Designing a minibinder against a YmfL family protein

Our target is a YmfL family putative regulatory protein from Pseudomonadaceae.

Here is its sequence: MNHAILDTRKKVMSKVCTSFAGGIECAATFLGYERAKQLENRVYGSAGSAPMADSEIHALEQVQGTYHLPEYICAMYGGVFVRLPEGVADNVDLHSLSIQAAARRGKVDMLIAAALADGEIDAKEAEEIMAVHRKHVAARHEEVSATIALYAKRA

And here is the starting minibinder: QDLLEITDKIFVNAIKKMLKRLRKKPKSKDLKDYLELFKALKKYIKRKKKRSKSKKAKKIYEKQEKKVEKAIELVEKKQ

Co-folded model of the target and the binder:
């Protein structure tokens, strides 16, 4: 399910720590802090504390399977974070990859057309369109990557 | 620094610390919270093992998975 991109580092740190399995106490223990207050100080900048390191945020997100940090960073640069498919197909078929990418592009176009039927796109429709669009981008990247890998000149 | 290497070190240290706490009759307020974490860690280890290309790394993740499974069993027995 798609979610709103967090637009400050503090929001990212807070979300990642408070939503961590077992809560912020477990997050602090997992990261090697003795007390949850130490982590909380880093999250909120209390007592002159420096913010959490990227490696700490990454470690929590790896466990949870979230990507708030890269989404925030990409948005800062005016970009979009797109997760690529996990795992590589053992039997690469460029024709099948091309069909998959084209099908996802067509689904994006159909969703836009349906959403525009009343002349406006609401937040829920926009979220659905963007979710399918990211899947299309990932599929197209896989197609392009496979083409390059199959025909790459050997050194 | 390699973020994945740092994450693996954090993971190993965290498992050791949490197992030690379980042996000392946990003073944490909620064994439920520990169970949530251990289940999430097991899922994470399974993903890392599946994506690993090295036999050495896979053996390490297998050992970690067994330790987490024992931790889950221990927590469930205390509930």
């Amino acid at each position: 399910m798609n979610h709103a991109i967090l637009d400050t580092r503090k929001k990212v740190m807070s979300k990642v720590c408070t939503s961590f399995a077992g809560g912020i106490e477990c997050a602090a223990t997992f990261l090697g802090y003795e007390r949850a207050k130490q982590l909380e100080n880093r999250v909120y900048g209390s007592a002159g504390s420096a913010p959490m390191a990227d490696s700490e945020i990454h470690a929590l997100e790896q466990v949870q399977g979230t990507y708030h940090l890269p989404e925030y960073i990409c948005a800062m640069y005016g970009g979009v974070f797109v997760r690529l498919p996990e795992g590589v197909a053992d039997n690469v078929d460029l024709h099948s990859l091309s069909i998959q990418a084209a099908a996802r592009r067509g689904k994006v176009d159909m969703l836009i057309a349906a959403a525009l039927a009343d002349g406006e796109i609401d937040a829920k429709e926009a979220e659905e369109i963007m979710a399918v669009h990211r899947k299309h981008v990932a599929a197209r990247h896989e197609e392009v990557s496979a083409t390059i890998a199959l025909y790459a000149k050997r050194a | 620094q390699d973020l994945l290497e740092i994450t693996d070190k954090i993971f190993v240290n965290a498992i050791k610390k949490m197992l030690k706490r379980l042996r000392k009759k946990p003073k944490s307020k909620d064994l439920k919270d520990y169970l949530e974490l251990f289940k999430a860690l097991k899922k994470y280890i399974k993903r890392k093992k599946k994506r690993s290309k090295s036999k050495k790394a896979k053996k390490i993740y297998e050992k970690q998975e067994k330790k987490v499974e024992k931790a889950i069993e221990l927590v469930e027995k205390k509930q």

None of these binders has been made or tested, so every structure and every effect on binding is a prediction.

We begin with two substitutions in the binder's second helix, Asp33Asn and Leu37Phe. Asp33 rests against target Gly22, and Leu37 against target Phe20, Ala21 and Cys26. The pair improves predicted binding, so this design becomes the parent sequence, the one we build on and compare against. Asn33 stays on Gly22, while Phe37 trades Ala21 for target Phe30. A ring probably suits the space between two target phenylalanines, though removing a charge may also contribute.

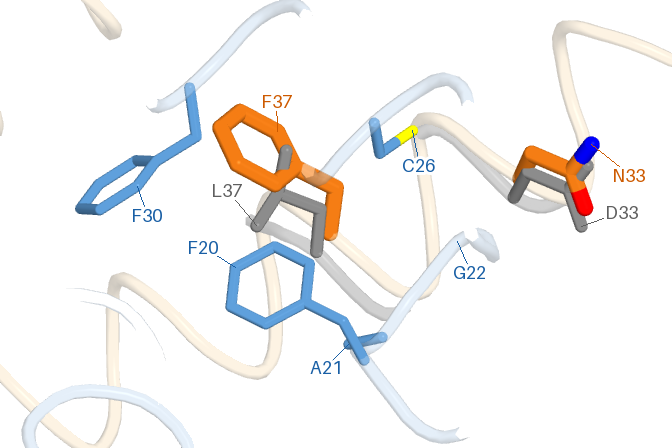
Binder Leu37Phe and Asp33Asn, with old side chains in gray, new ones in orange, and target Phe20, Ala21, Gly22, Cys26 and Phe30 in blue. These views use one predicted model apiece and draw its polar contacts as dashes; the description keeps to bonds found in a majority of the models.

Staying on that helix, we try Tyr34Trp, Phe37Tyr and Ala40Ile. Tyr34 touches target Cys26, Phe37 occupies the aromatic patch we just saw, and Ala40 grazes target Ala21, Val63 and Gln64. If these substitutions are made, binding is likely to be far poorer, and we drop them. No reliable bound structure emerges, so contacts cannot tell us why. All three side chains grow, which makes crowding a possibility.

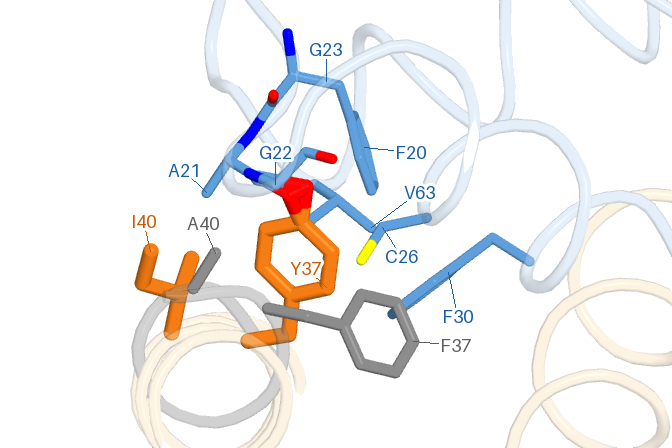
Binder Phe37Tyr and Ala40Ile, with target Phe20, Ala21, Cys26, Phe30 and Val63.

Next come Asp30Gly and Ala40Glu, also in the second helix. Binder Asp30 lies near the like charge of target Glu25, and Ala40 is just within reach of the target. Relative to the parent sequence, the pair makes a much poorer predicted binder. Glu40 meets target Ala21, and binder Lys17 and Met18 gain contacts, none of which explains the loss. Glycine may loosen the helix, or position 40 may lack room for glutamate.

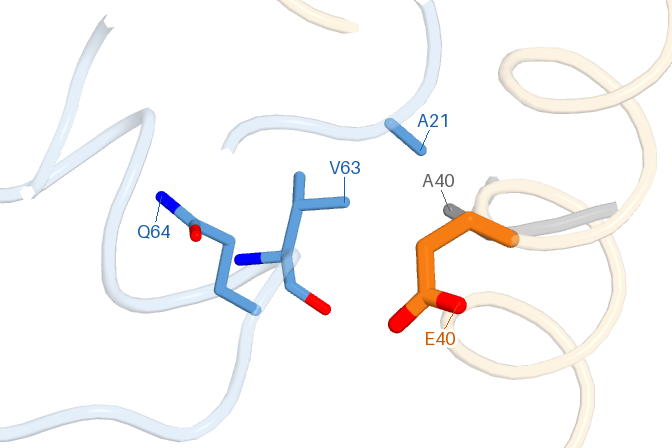
Binder Ala40Glu, with target Ala21, Val63 and Gln64.

Now take Asn33Ile and Tyr44Met. Asn33 touches target Gly22, while Tyr44, farther along the same helix, lies against target Gln62 and Val63. With both in place, computed affinity worsens sharply. Met44 keeps the same partners, but Ile33 shifts to target Glu25 and Cys26, and binder Tyr34 and Glu36 lose contacts. The cause could be that rearrangement, the missing ring, or both.

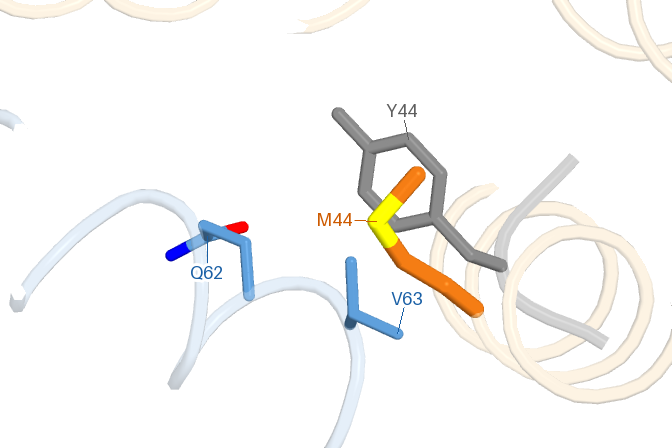
Binder Tyr44Met, with target Gln62 and Val63.

The next trial is Glu36Ser alone. This second-helix glutamate leans on target Ala21 and hydrogen-bonds to the backbone of target Gly22. According to the model, the substitution probably leaves recognition intact. Serine keeps the Ala21 contact without the hydrogen bond, suggesting that the bond matters little. As with any tie, we retain the parent sequence.

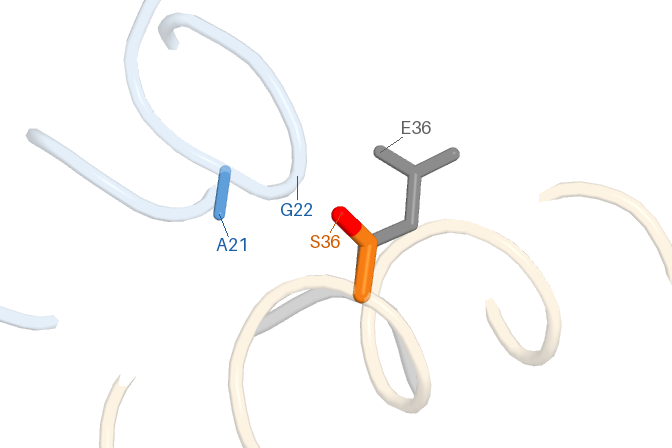
Binder Glu36Ser, with target Ala21 and Gly22.

We move to the first helix for Phe11Val, where the old ring touches target Phe30. The substitution improves predicted binding and joins the parent sequence. Yet Val11 has no steady target contact here, and binder Ile10 loses target Leu31. The contacts do not explain the gain; perhaps a smaller side chain lets its neighbors settle more comfortably.

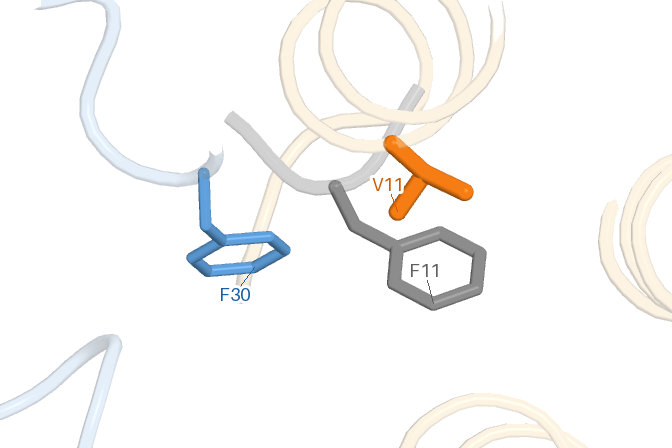
Binder Phe11Val, with target Phe30.

On the same helix, consider Ile6Tyr with Ala14Thr. Ile6 has no regular partner in the parent sequence, and Ala14 sits against target Phe30. If we make both, binding is likely to be comparable. Tyr6 remains unengaged, while Thr14 touches target Thr29 as well as Phe30, so there seems to be room for modest growth at 14.

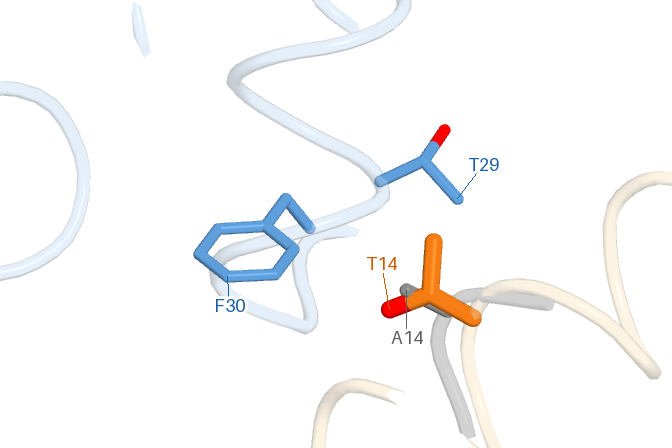
Binder Ala14Thr, with target Thr29 and Phe30.

Lys42Arg changes a second-helix residue that makes no lasting contact with the target. Compared with the parent sequence, it gives an equivalent binder in the prediction. Arginine finds no partner either, as we might expect when one positive charge replaces another away from the interface.

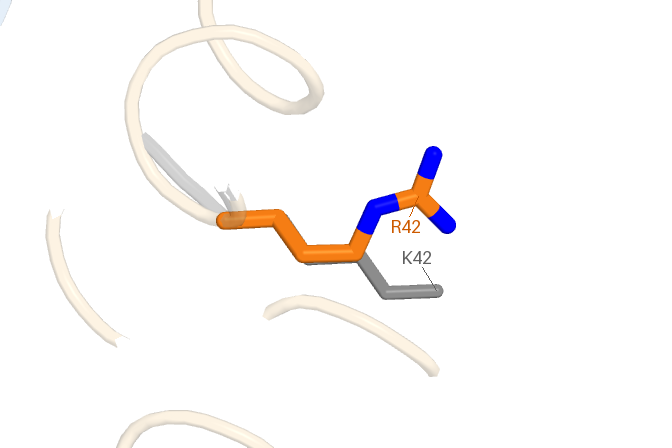
Binder Lys42Arg, with no target residue close enough to draw.

Our next trial combines Leu3Pro, Ile6Lys and Phe37Tyr. Leu3, early in the first helix, touches target Ser55 and His58; Ile6 is free; and Phe37 meets target Phe20, Cys26 and Phe30. Predicted affinity is maintained. Pro3 loses its contacts, Lys6 hydrogen-bonds to Ser55, and Tyr37 keeps the ring's partners. The effects may each be small, or they may cancel.

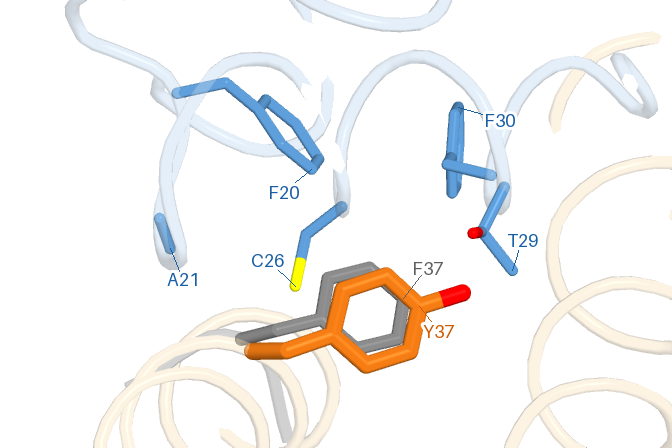
Binder Phe37Tyr, with target Phe20, Ala21, Cys26, Thr29 and Phe30.

Now we have Lys17Phe, Asn33Gln and Glu36Phe. In the first helix, Lys17 touches target Thr29 and forms a salt bridge with target Glu34. Asn33 meets target Gly22, and Glu36 now only brushes that residue and target Ala21. In the model, the combination probably impairs recognition severely. There is no trustworthy bound structure to inspect. Replacing two charged residues with oily rings, at the cost of a salt bridge, is a plausible cause, but we cannot single out one substitution.

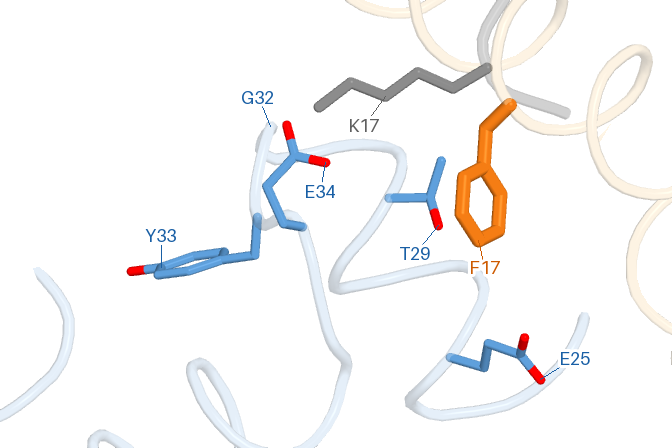
Binder Lys17Phe, with the variant laid onto the earlier design's pose beside target Glu25, Thr29, Gly32, Tyr33 and Glu34.

What about Phe37Tyr by itself, at the site formed by target Phe20, Cys26 and Phe30? It has essentially no effect on predicted binding. Tyrosine keeps those partners, so the patch appears to accept either ring. That points suspicion for the earlier large loss toward Tyr34Trp or Ala40Ile, although the parent sequence has changed since.

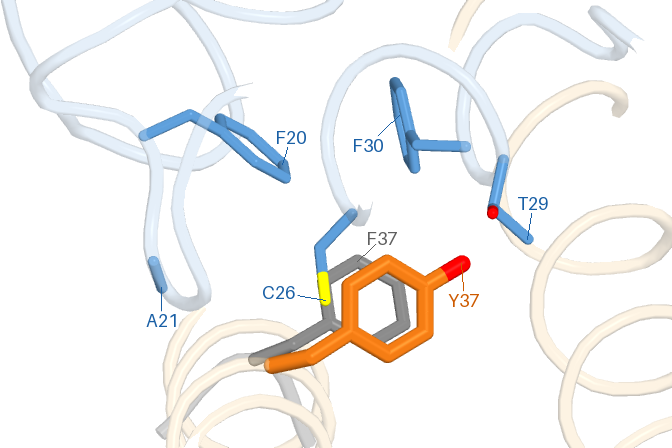
Binder Phe37Tyr among target Phe20, Ala21, Cys26, Thr29 and Phe30.

Next are Ile10Gln, Asn33Gln and Tyr34Phe, whose old residues touch target Phe30, Gly22 and Cys26, respectively. If all three are made, binding is likely to stay about the same. Gln33 holds its contact, while Gln10 and Phe34 only skim their partners. A new backbone hydrogen bond from binder Leu4 to target Gln62 may compensate.

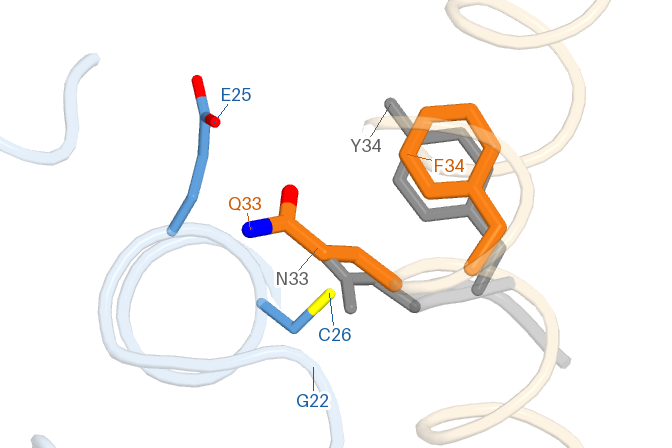
Binder Asn33Gln and Tyr34Phe, with target Gly22, Glu25 and Cys26.

Tyr44Thr replaces the second-helix ring that covers target Gln62 and Val63. Relative to the parent sequence, it makes a poorer predicted binder. Thr44 touches Val63 and hydrogen-bonds to its backbone, but no longer reaches Gln62, and binder Arg47 loses its own bond to Val63. New hydrogen bonds, here and elsewhere, apparently cannot replace the ring's broad surface.

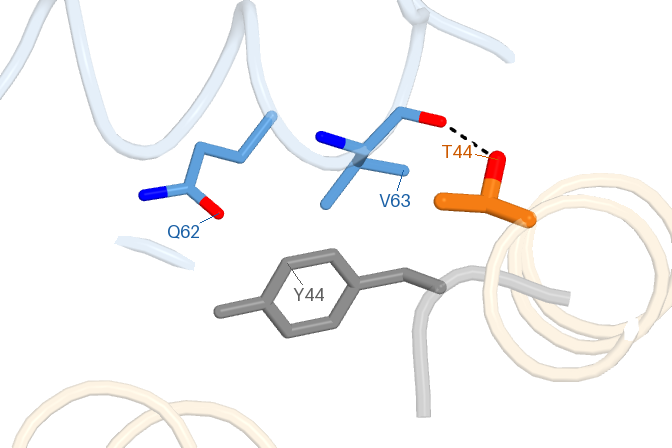
Binder Tyr44Thr, with target Gln62 and Val63.

Then we pair Glu5Arg with Tyr34Asp. Glu5, in the first helix, has no steady partner, and Tyr34 rests on target Cys26. With these substitutions, computed affinity holds level. Arg5 stays free and Asp34 hardly reaches Cys26. The ring at 34 seems dispensable, though contacts gained by binder Ile10, Lys17 and Leu41 could mask a cost.

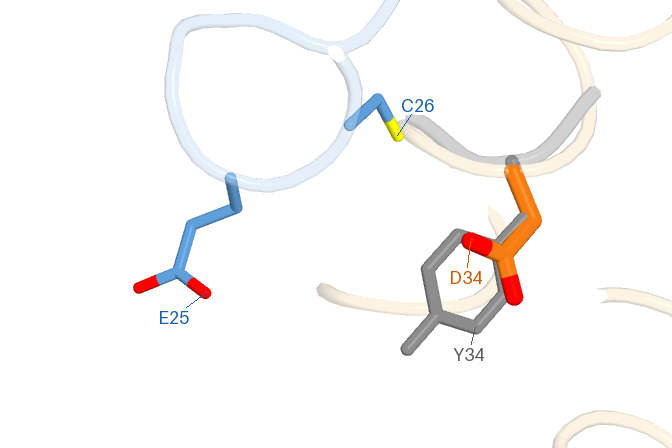
Binder Tyr34Asp, with target Glu25 and Cys26.

The next trial places a substitution in each of three helices: Ile10Leu, Lys48Arg and Ile60Thr. Ile10 touches target Phe30, Lys48 grazes target Gln62, and Ile60 has no steady target contact. By the model's account, the set probably enhances recognition, and all three enter the parent sequence. Leu10 reaches both target Phe30 and Leu31, while Arg48 and Thr60 are unengaged. Binder Leu4 also gains target His58 and Gln62, and binder Leu41 gains Phe30. Leucine's shape may fit this hydrophobic surface better, but the trial does not isolate it.

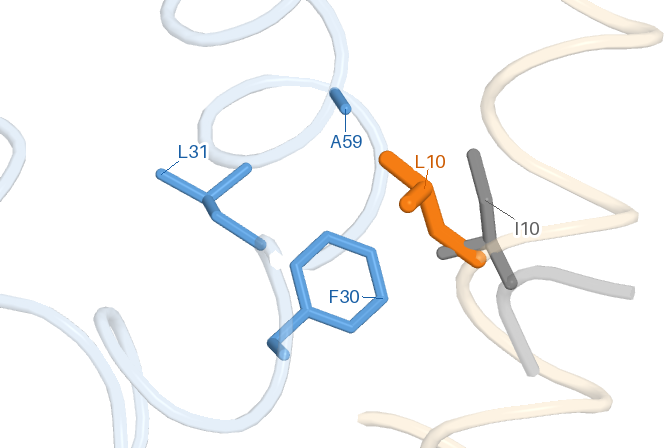
Binder Ile10Leu, with target Phe30, Leu31 and Ala59.

From there we try Leu3Thr, Ala14Met and Arg51Lys. Leu3 lies on target Ser55 and His58, Ala14 on target Phe30, and Arg51, in the second helix, just reaches target Glu86. Together they weaken predicted binding. Met14 spreads across target Cys26, Thr29 and Phe30, and Lys51 forms a salt bridge with Glu86 while approaching the like charge of target Arg83. Thr3 makes only glancing contact, and binder Leu4, Leu10 and Leu41 each lose a contact. Bulk at 14 may pry the surfaces apart, though either other substitution could contribute.

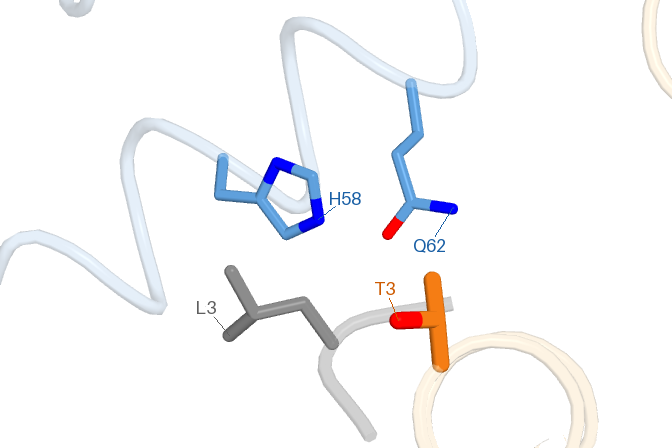
Binder Leu3Thr, with the old binder laid onto the new pose beside target His58 and Gln62.

Now consider Ala14Gln alone, again replacing the methyl group that faces target Phe30. If it is made, binding is likely to be poorer. Gln14 still touches Phe30, but binder Lys17 loses target Thr29. Since threonine seemed tolerated, a long side chain may be the difficulty.

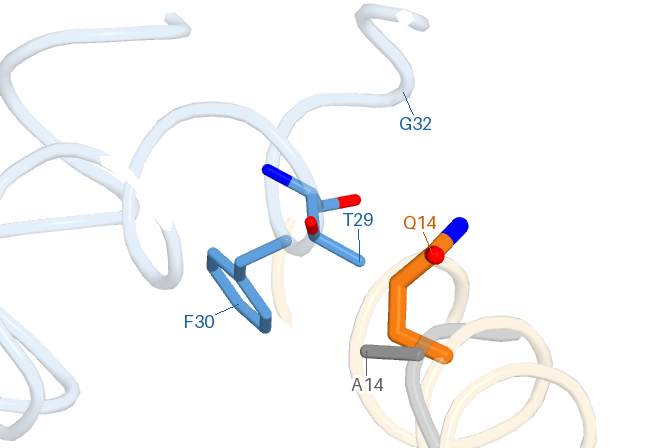
Binder Ala14Gln, with target Thr29, Phe30 and Gly32.

So the best design carries Ile10Leu, Phe11Val, Asp33Asn, Leu37Phe, Lys48Arg and Ile60Thr. It is predicted to bind far better than the starting design, with a confidently modelled interface.

Here is its sequence: QDLLEITDKLVVNAIKKMLKRLRKKPKSKDLKNYLEFFKALKKYIKRRKKRSKSKKAKKTYEKQEKKVEKAIELVEKKQ

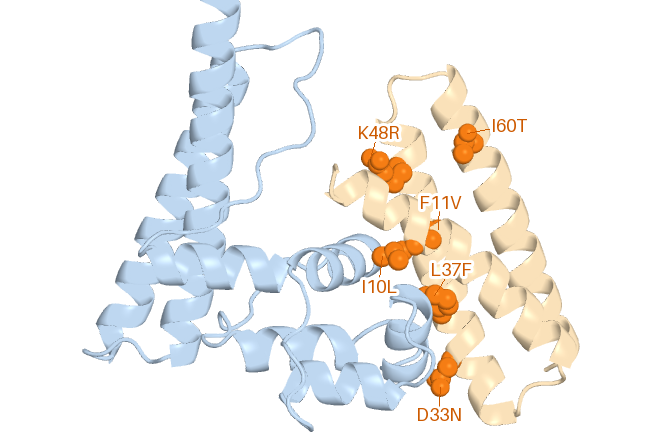
The whole final complex, with the target in pale blue, the binder in pale orange, and side chains that differ from the start as orange spheres.

What, then, does this target want? The predictions favor a fitted hydrophobic surface around target Phe30. On the binder, that means an aromatic ring at 37, either phenylalanine or tyrosine, with leucines at 10 and 41, valine rather than phenylalanine at 11, and a small residue at 14. They also favor keeping binder Tyr44 over target Gln62 and Val63.

Around that center, the best model has binder Leu3 and Leu4 against target His58, a neutral amide at binder position 33, and hydrogen bonds from binder Arg21 and Arg47, although neither arginine was varied. Binder positions 6, 34 and 42 appear more forgiving.

The predictions argue against long side chains at binder position 14 and against losing the ring at 44. More tentatively, because these substitutions came in groups, they discourage enlarging binder Ala40, putting glycine at binder position 30, or replacing the charges at 17 and 36 with aromatic rings.